Scientist: How does a nanobody grip a β-sheet face where greasy side chains lie among charged ones, so that covering the first means accommodating the second? That is the problem on small ribosomal subunit protein bS6 from an unclassified Candidatus Omnitrophota bacterium.

The target sequence is: MKKYEGLFIFPPEITGESHKDPAAEIVKWIEKFQGKVIQKTDLGKKKLGHMIRKYKDGRTFVFEFEMDPSRAQDFRKELELQENLLRYMVSIPAKKPALPPLPVTPSVTSKA

The starting nanobody is: DVQLVESGGGLVNPGGSLRLSCAASGRTSSIKISGWFRQAPGKEREFVVAINIDGNTRDAVSLEGRFTISRDNAKNTVYLQINSLRPEDTAVYYCASLSYNLRFVFRFAEVYDYWGQGTLVTVSS

Folding the sequences together gives this model.
Amino acid sequence: MKKYEGLFIFPPEITGESHKDPAAEIVKWIEKFQGKVIQKTDLGKKKLGHMIRKYKDGRTFVFEFEMDPSRAQDFRKELELQENLLRYMVSIPAKKPALPPLPVTPSVTSKA
Amino acid sequence: DVQLVESGGGLVNPGGSLRLSCAASGRTSSIKISGWFRQAPGKEREFVVAINIDGNTRDAVSLEGRFTISRDNAKNTVYLQINSLRPEDTAVYYCASLSYNLRFVFRFAEVYDYWGQGTLVTVSS
């Protein structure tokens, strides 16, 4: 089990009577791959740096979770299949550093 | 609420240096991460550098260490030192603040709560 930090962006709230909770979806996806949610943060609607599938804004969530690295690749592949997910970015697990903060090594998948 | 005001932009020669300032006011105790972004004409806003409350910094690797962030807690001000300026550094520079202590995703503009209006840096050719 390693710690991960993920950024997940959904379409802005779709007007209608019944909406799936994006945070609950992310929890289900993490748990499907035997992950454990440590913390979730709903950042609300944020402006995107560029338009993704006609959207200029997105419902933005940050999750801290644990997952076996052997499952994390399959988790990322599953995220790539999610049509309601505009964008995601999941960190690569840190090596044990002599000093705290991690080098920049982003993993990014764009579906726009 | 947090208000951020950048200053220090202007016209500089290639190879020169410039220091930008970002003064914070309002609920400044809520700030956990301060960051600098930039946006060149016709380009997306890109991450430059950030500093957290512990003083740890991370910069964009593509910028080759030419950008250094520092903070003066007494003045609630964050600085961006830009060295060895190149024409491609011409952009509007924005400071931003974030109320969550994040380890990785602070590199993405979408997580930031408050933004300044920006200050223009022009590097002549």

Colleague: All structures and outcomes here are computed rather than measured, with each mutation judged by how a prediction rates the interface. Numbering runs sequentially along each chain, without an antibody scheme.

The binder works mostly through CDR3. Its hydrophobic side chains cover the target's Leu7, Leu43, Val62 and Met89, while its backbone at positions 103 to 105 hydrogen bonds to the target's Glu5. Each mutant is compared with the reference, the best design so far.

Scientist: What does Phe104Trp do in the binder's CDR3?

Colleague: Predicted affinity increases, and this mutant becomes the reference. Phenylalanine lies against the target's Glu5 and Ser91. Tryptophan keeps those contacts and the backbone hydrogen bond to Glu5, and also reaches Met89 and Val90. The larger ring probably helps by covering more nonpolar strand surface.

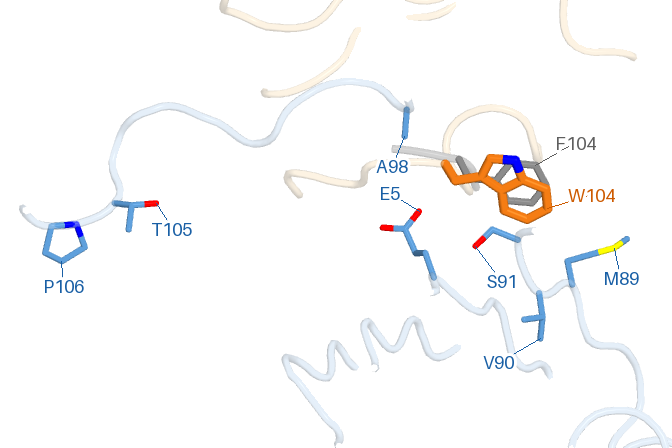
Phe104Trp near the target's Glu5, Met89, Val90 and Ser91, with the old side chain gray, the new one orange and target residues blue. Each close-up shows one of several predicted models, with close polar atoms joined by dashes; the description keeps to bonds found in a majority of the models.

Scientist: And Trp104His at the same position?

Colleague: It ranks far worse. Histidine retains the target's Glu5 and Ser91 but gives up Met89 and Val90, and the binder shifts. A smaller, more polar ring seems unable to cover the same patch.

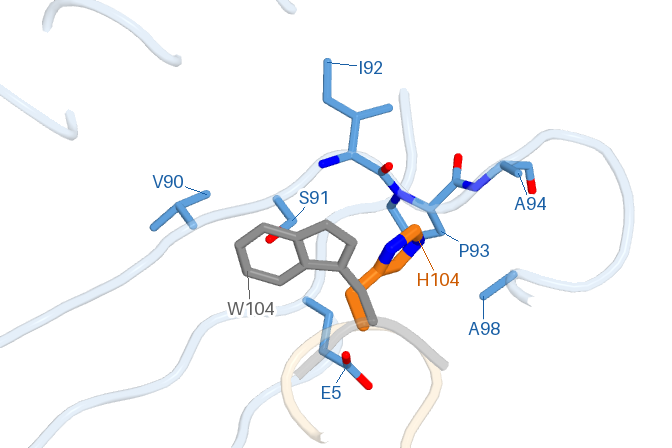
Trp104His with the target's Glu5, Val90 and Ser91.

Scientist: What about Tyr112Phe, farther along CDR3?

Colleague: Predicted affinity decreases sharply. Either ring only grazes the target's Lys46 in this comparison, yet the binder moves and its Glu110 loses the target's Leu48. The hydroxyl might support the loop's shape, but the contacts don't explain so large an effect.

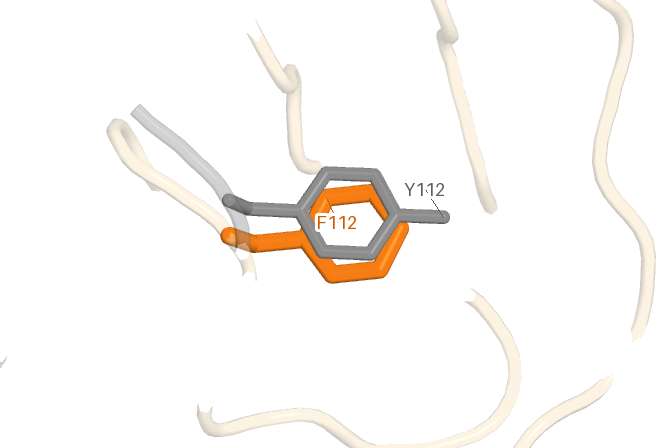
Tyr112Phe, with no target residue near enough to be drawn.

Scientist: How does Phe106Trp fare?

Colleague: That mutant ranks worse. Neither side chain has a lasting contact with the target, although the binder's placement changes. Any effect is presumably indirect, and the contacts offer no clear cause.

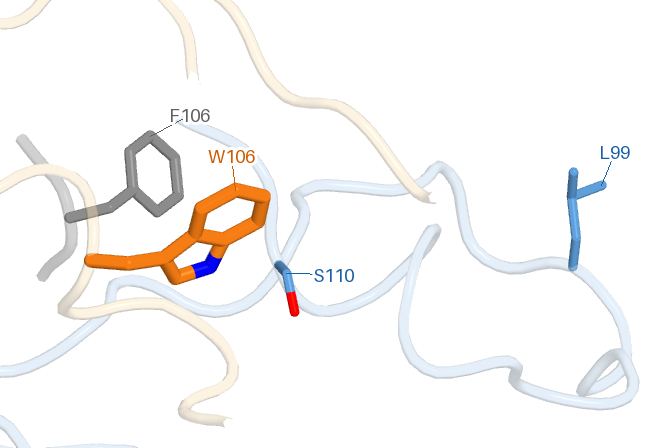
Phe106Trp with the target's Leu99 and Ser110.

Scientist: Suppose we shorten a charged residue with Arg103Ala.

Colleague: It ranks far worse, with no reliable binding arrangement predicted. In the reference, the arginine forms a salt bridge with the target's Glu64 and a backbone hydrogen bond to Glu5, despite sitting near the positive Lys3. Alanine can still offer a backbone, so I suspect the missing side chain matters, through its charge or its effect on the loop.

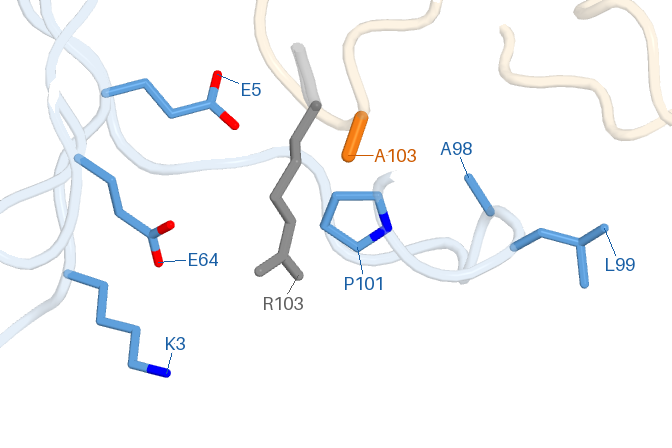
Arg103Ala near the target's Lys3, Glu5 and Glu64.

Scientist: What happens next door with Leu102Asn?

Colleague: Predicted affinity decreases. Leucine rests on the target's Val62, whereas asparagine just brushes Glu5. The binder shifts and its Tyr100 picks up Val62, but its Arg103 loses the Glu64 salt bridge and its Val105 stops packing against Glu5 and Leu7. A polar amide appears ill suited to this nonpolar spot.

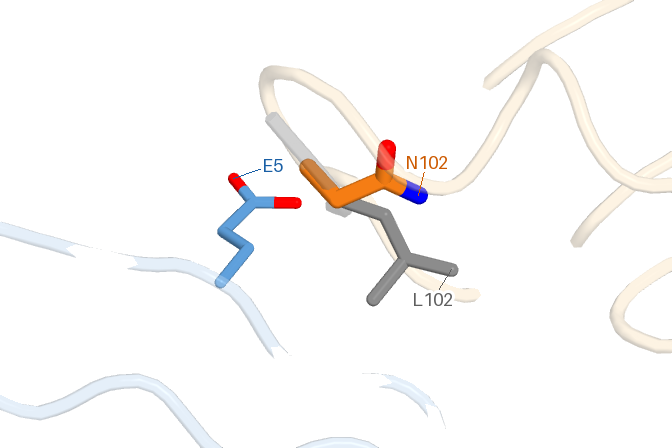
Leu102Asn near the target's Glu5, with the old binder laid onto the new pose.

Scientist: And Leu102Phe?

Colleague: This one ranks far better and becomes the reference, carrying Trp104 with it. Phenylalanine keeps the target's Val62 and extends across Thr41 and Leu43. The binder adjusts, and its Glu110 lets go of the target's Leu48. A flat ring bridging neighboring strands plausibly outweighs that loss.

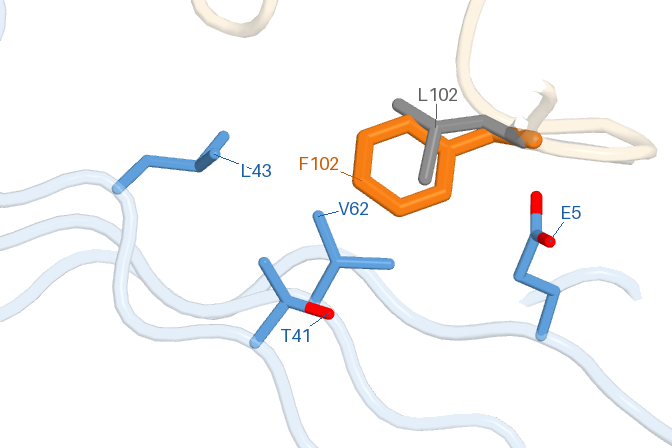
Leu102Phe with the target's Thr41, Leu43 and Val62, the old binder laid onto the new pose.

Scientist: What does Phe108Gly do?

Colleague: There is a large decrease in predicted affinity. The ring covers the target's Leu7 and Met89, while glycine hardly reaches Met89. The binder also moves, and its Phe102 comes off the target's Thr41. Lost hydrophobic cover and a more flexible loop could both contribute.

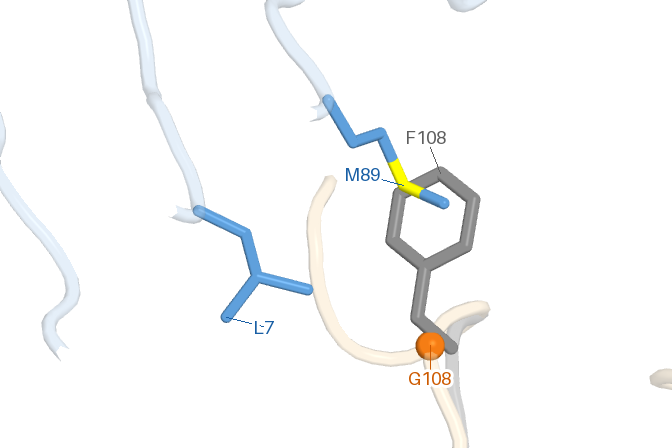
Phe108Gly beside the target's Leu7 and Met89.

Scientist: How about Val105Tyr?

Colleague: It ranks far worse, and the prediction finds no convincing way to dock it. Valine nestles among the target's Glu5, Leu7 and Val62 while its backbone bonds to Glu5. Tyrosine is probably too bulky for a position held so close to the sheet.

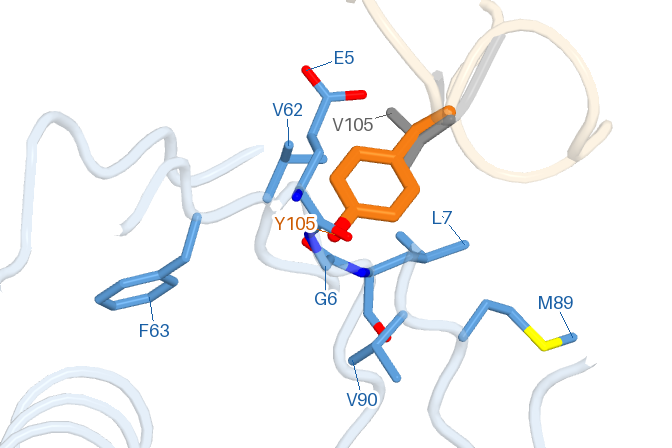
Val105Tyr laid onto the earlier design's pose, near the target's Glu5, Leu7 and Val62.

Scientist: Returning to position 104, what about Trp104Asn?

Colleague: Predicted affinity decreases. Asparagine keeps the backbone bond to the target's Glu5 and adds a hydrogen bond to the backbone of Ile92, but the ring's packing is gone. The binder shifts, and its Val111 loses the target's Leu7. As with histidine, a smaller polar group seems a poor substitute for tryptophan's broad surface.

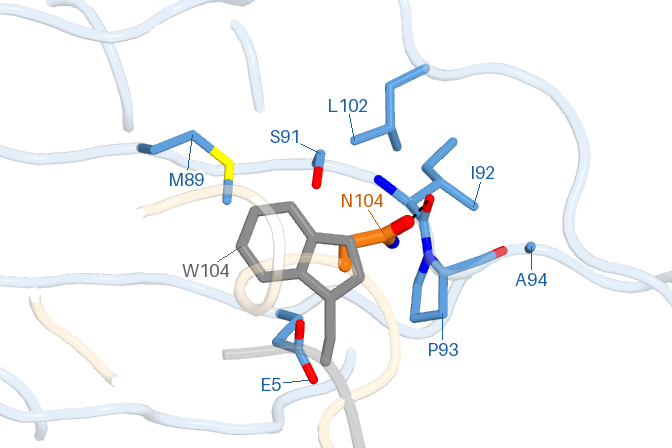
Trp104Asn near the target's Glu5, Met89, Ser91 and Ile92.

Scientist: What does Val105Leu give?

Colleague: A mutant that ranks far worse. Leucine keeps the target's Glu5 and Leu7 but trades Val62 for Gly6. The binder's Phe102 leaves Thr41 and Leu43 for Glu5, and its Phe108 loses Leu7. The longer side chain appears to disturb how its aromatic neighbors settle on the target.

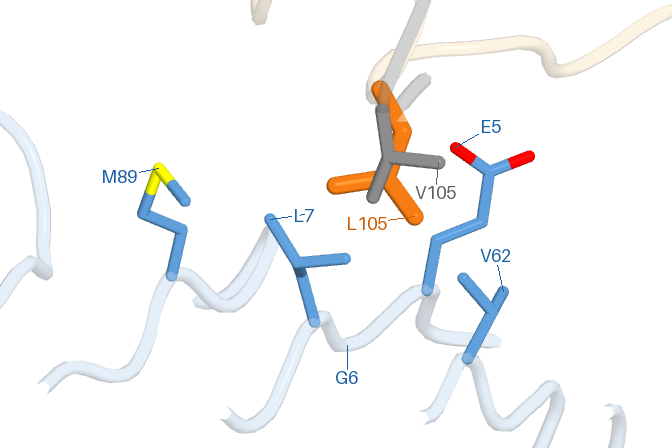
Val105Leu with the target's Glu5, Gly6, Leu7 and Val62.

Scientist: And Phe102Trp?

Colleague: Predicted affinity decreases steeply. Tryptophan holds the target's Thr41 and Val62 but exchanges Leu43 for Glu5. The binder's Tyr100 gains a hydrogen bond to the target's Gln39 while losing Thr41 and Leu43, and its Val105 loses Leu7. The double ring probably crowds the surrounding packing.

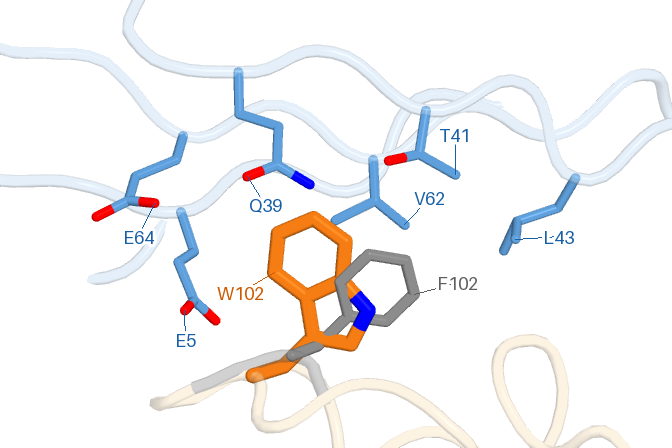
Phe102Trp among the target's Glu5, Thr41, Leu43 and Val62.

Scientist: How does Phe102Ile compare?

Colleague: It ranks far worse than the reference. Isoleucine only skims the target's Glu5 and Val62, with no packing on Thr41 or Leu43. As the binder shifts, its Glu110 regains Leu48, but its Tyr112 loses a backbone hydrogen bond to Lys46. Across these substitutions, phenylalanine's size and flat shape seem to matter beyond hydrophobicity alone.

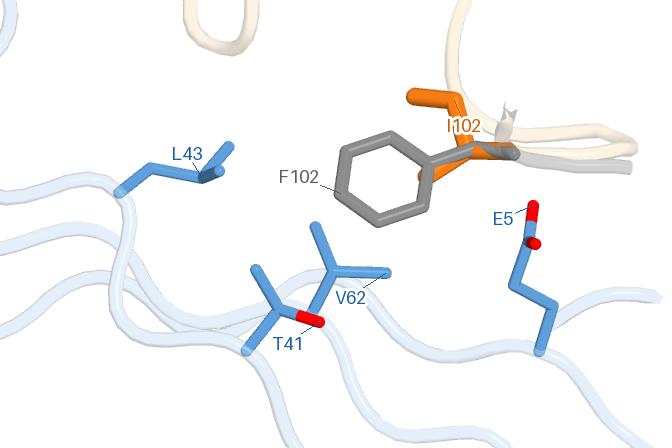
Phe102Ile with the target's Glu5, Thr41, Leu43 and Val62.

Scientist: What if we add a hydroxyl with Phe108Tyr?

Colleague: Predicted affinity is essentially unchanged, so the reference keeps phenylalanine. Tyrosine covers the same target residues, Leu7 and Met89. Together with the glycine mutant, this suggests that the ring does the work and the hydroxyl is merely tolerated.

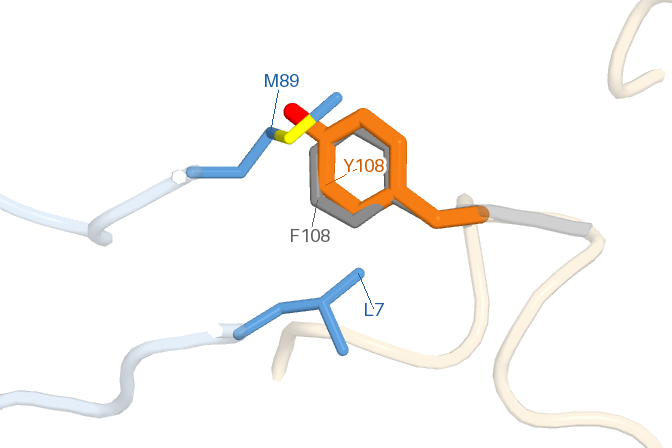
Phe108Tyr beside the target's Leu7 and Met89.

Scientist: What comes of Glu110Phe?

Colleague: It ranks worse. Glutamate leans on the target's Ile9 and forms a salt bridge with Arg87. Phenylalanine keeps Ile9 and adds Leu7, but cannot pair with the arginine, and in the shifted complex the binder's Val105 loses Leu7. The extra hydrophobic contact apparently fails to repay those losses.

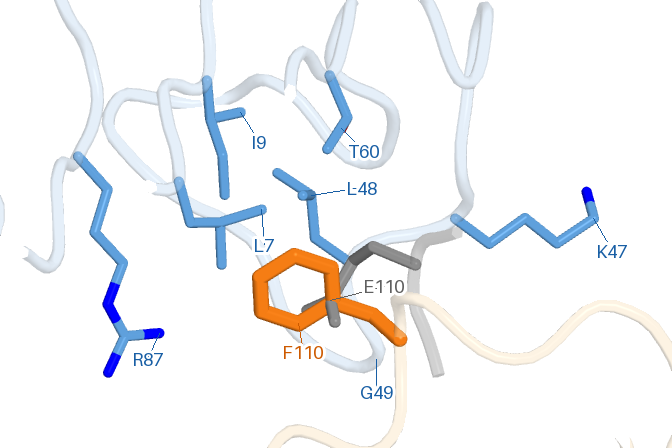
Glu110Phe near the target's Leu7, Ile9 and Arg87.

Scientist: And Val111Phe, one residue along?

Colleague: Predicted affinity decreases greatly, and no dependable complex emerges. Valine sits against the target's Leu7 and Leu43. There is probably too little room for a ring between the loop and those leucines.

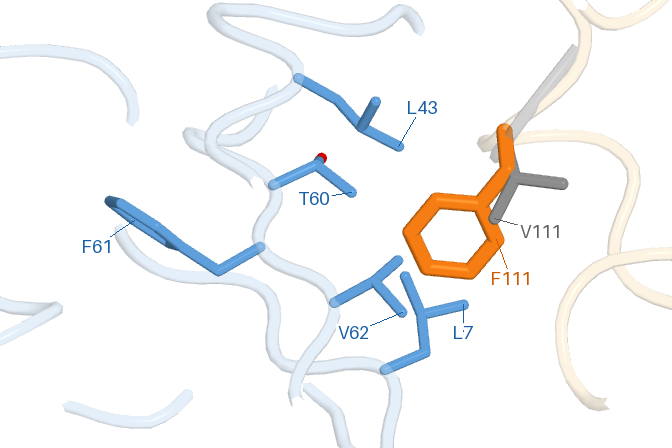
Val111Phe laid onto the earlier design's pose, near the target's Leu7, Leu43 and Val62.

Scientist: What about Val105Ile, which keeps valine's branching?

Colleague: That ranks far worse. Isoleucine preserves the backbone bond and the contacts with the target's Glu5 and Val62, but loses Leu7 as the binder shifts. Tyrosine, leucine and isoleucine are all larger than valine, so a tight size limit is the simplest inference.

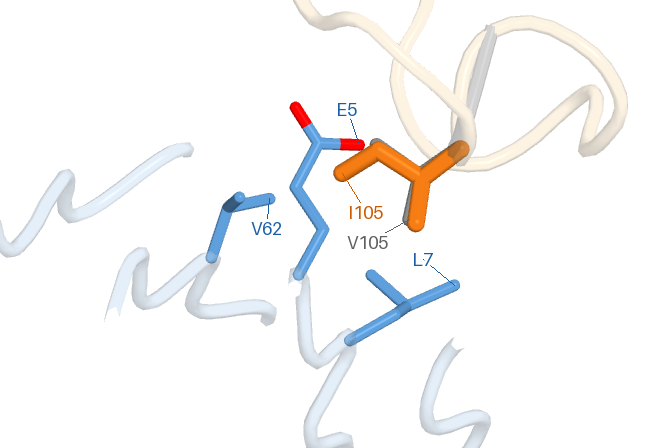
Val105Ile with the target's Glu5, Leu7 and Val62, the old binder laid onto the new pose.

Scientist: How does Val111Ala do?

Colleague: It ranks about level with the reference, and valine stays. Alanine makes only glancing contact with the target's Leu7 and Leu43. The binder's Glu110 gains Leu7 while its Phe108 loses it. This position seems to tolerate shrinking much more readily than enlargement.

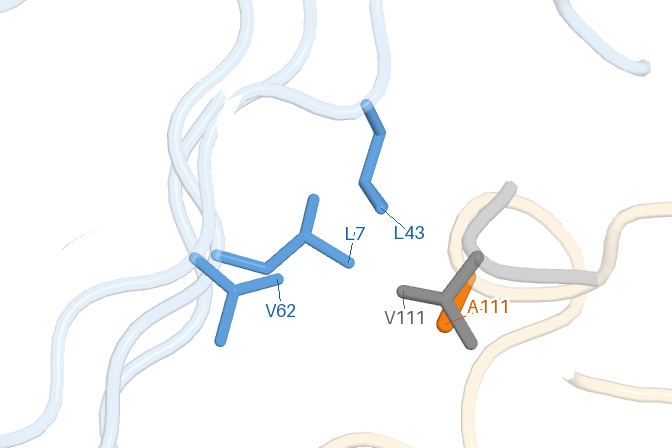
Val111Ala with the target's Leu7, Leu43 and Val62.

Scientist: And Tyr100His?

Colleague: Predicted affinity hardly changes, and the mutation is not carried forward. Histidine keeps the target's Thr41 but drops Leu43. Elsewhere, the binder's Glu110 gains Leu48 and its Val105 loses Leu7. These changes may offset one another, or tyrosine's reach to Leu43 may simply matter little.

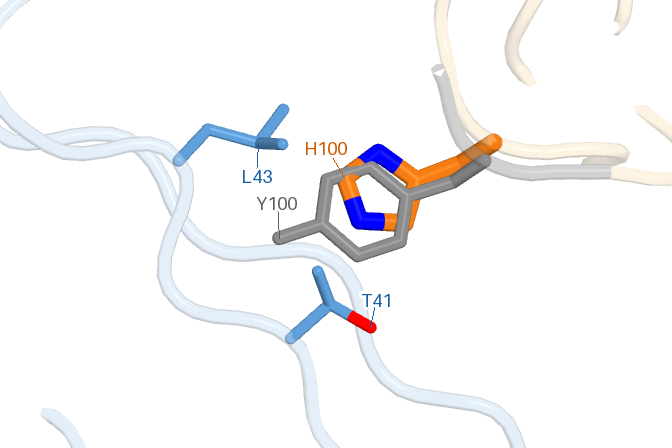
Tyr100His beside the target's Thr41 and Leu43.

Scientist: Which design comes out best overall?

Colleague: Leu102Phe + Phe104Trp, which ranks far better than the starting nanobody and has a confidently predicted interface. Each mutation improved the ranking when introduced, with Leu102Phe giving the larger step.

Its sequence is: DVQLVESGGGLVNPGGSLRLSCAASGRTSSIKISGWFRQAPGKEREFVVAINIDGNTRDAVSLEGRFTISRDNAKNTVYLQINSLRPEDTAVYYCASLSYNFRWVFRFAEVYDYWGQGTLVTVSS

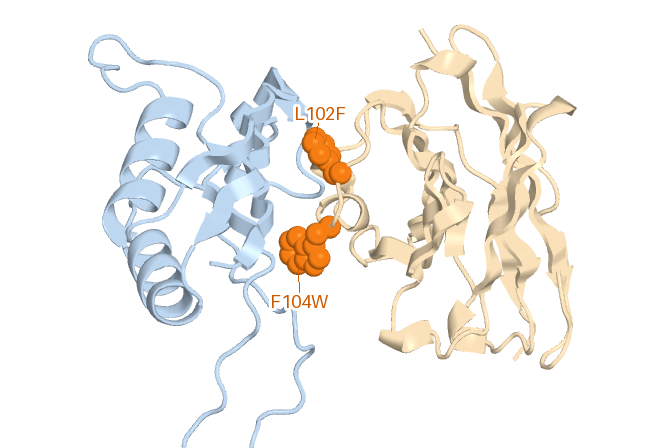
The whole final complex, with the target pale blue, the binder pale orange and the side chains at Leu102Phe + Phe104Trp shown as orange spheres.

Scientist: So what does this target want from a binder?

Colleague: The predictions favor a CDR3 whose backbone bonds to the target's Glu5 and whose side chains are sized to fit the sheet. On the binder, that means phenylalanine at 102 across Thr41, Leu43 and Val62, tryptophan at 104 reaching Met89 and Val90, and phenylalanine or tyrosine at 108 over Leu7 and Met89. Position 105 favors valine, 111 accepts valine or alanine, and 100 accepts tyrosine or histidine.

Around that core, the predictions favor keeping the binder's Arg103, although its salt bridge is not evident in the final complex, and its Glu110, paired with the target's Arg87. The binder's Asp113 also pairs with the target's Lys46, and framework Glu44 bonds to the target's His50, but neither was varied.

The changes to avoid are extra bulk at 105 or 111, a double ring or a nonaromatic side chain at 102, smaller polar groups at 104, and loss of the ring at 108. The predictions also favor retaining Phe106 and Tyr112, whose side chains matter despite having little direct contact with the target.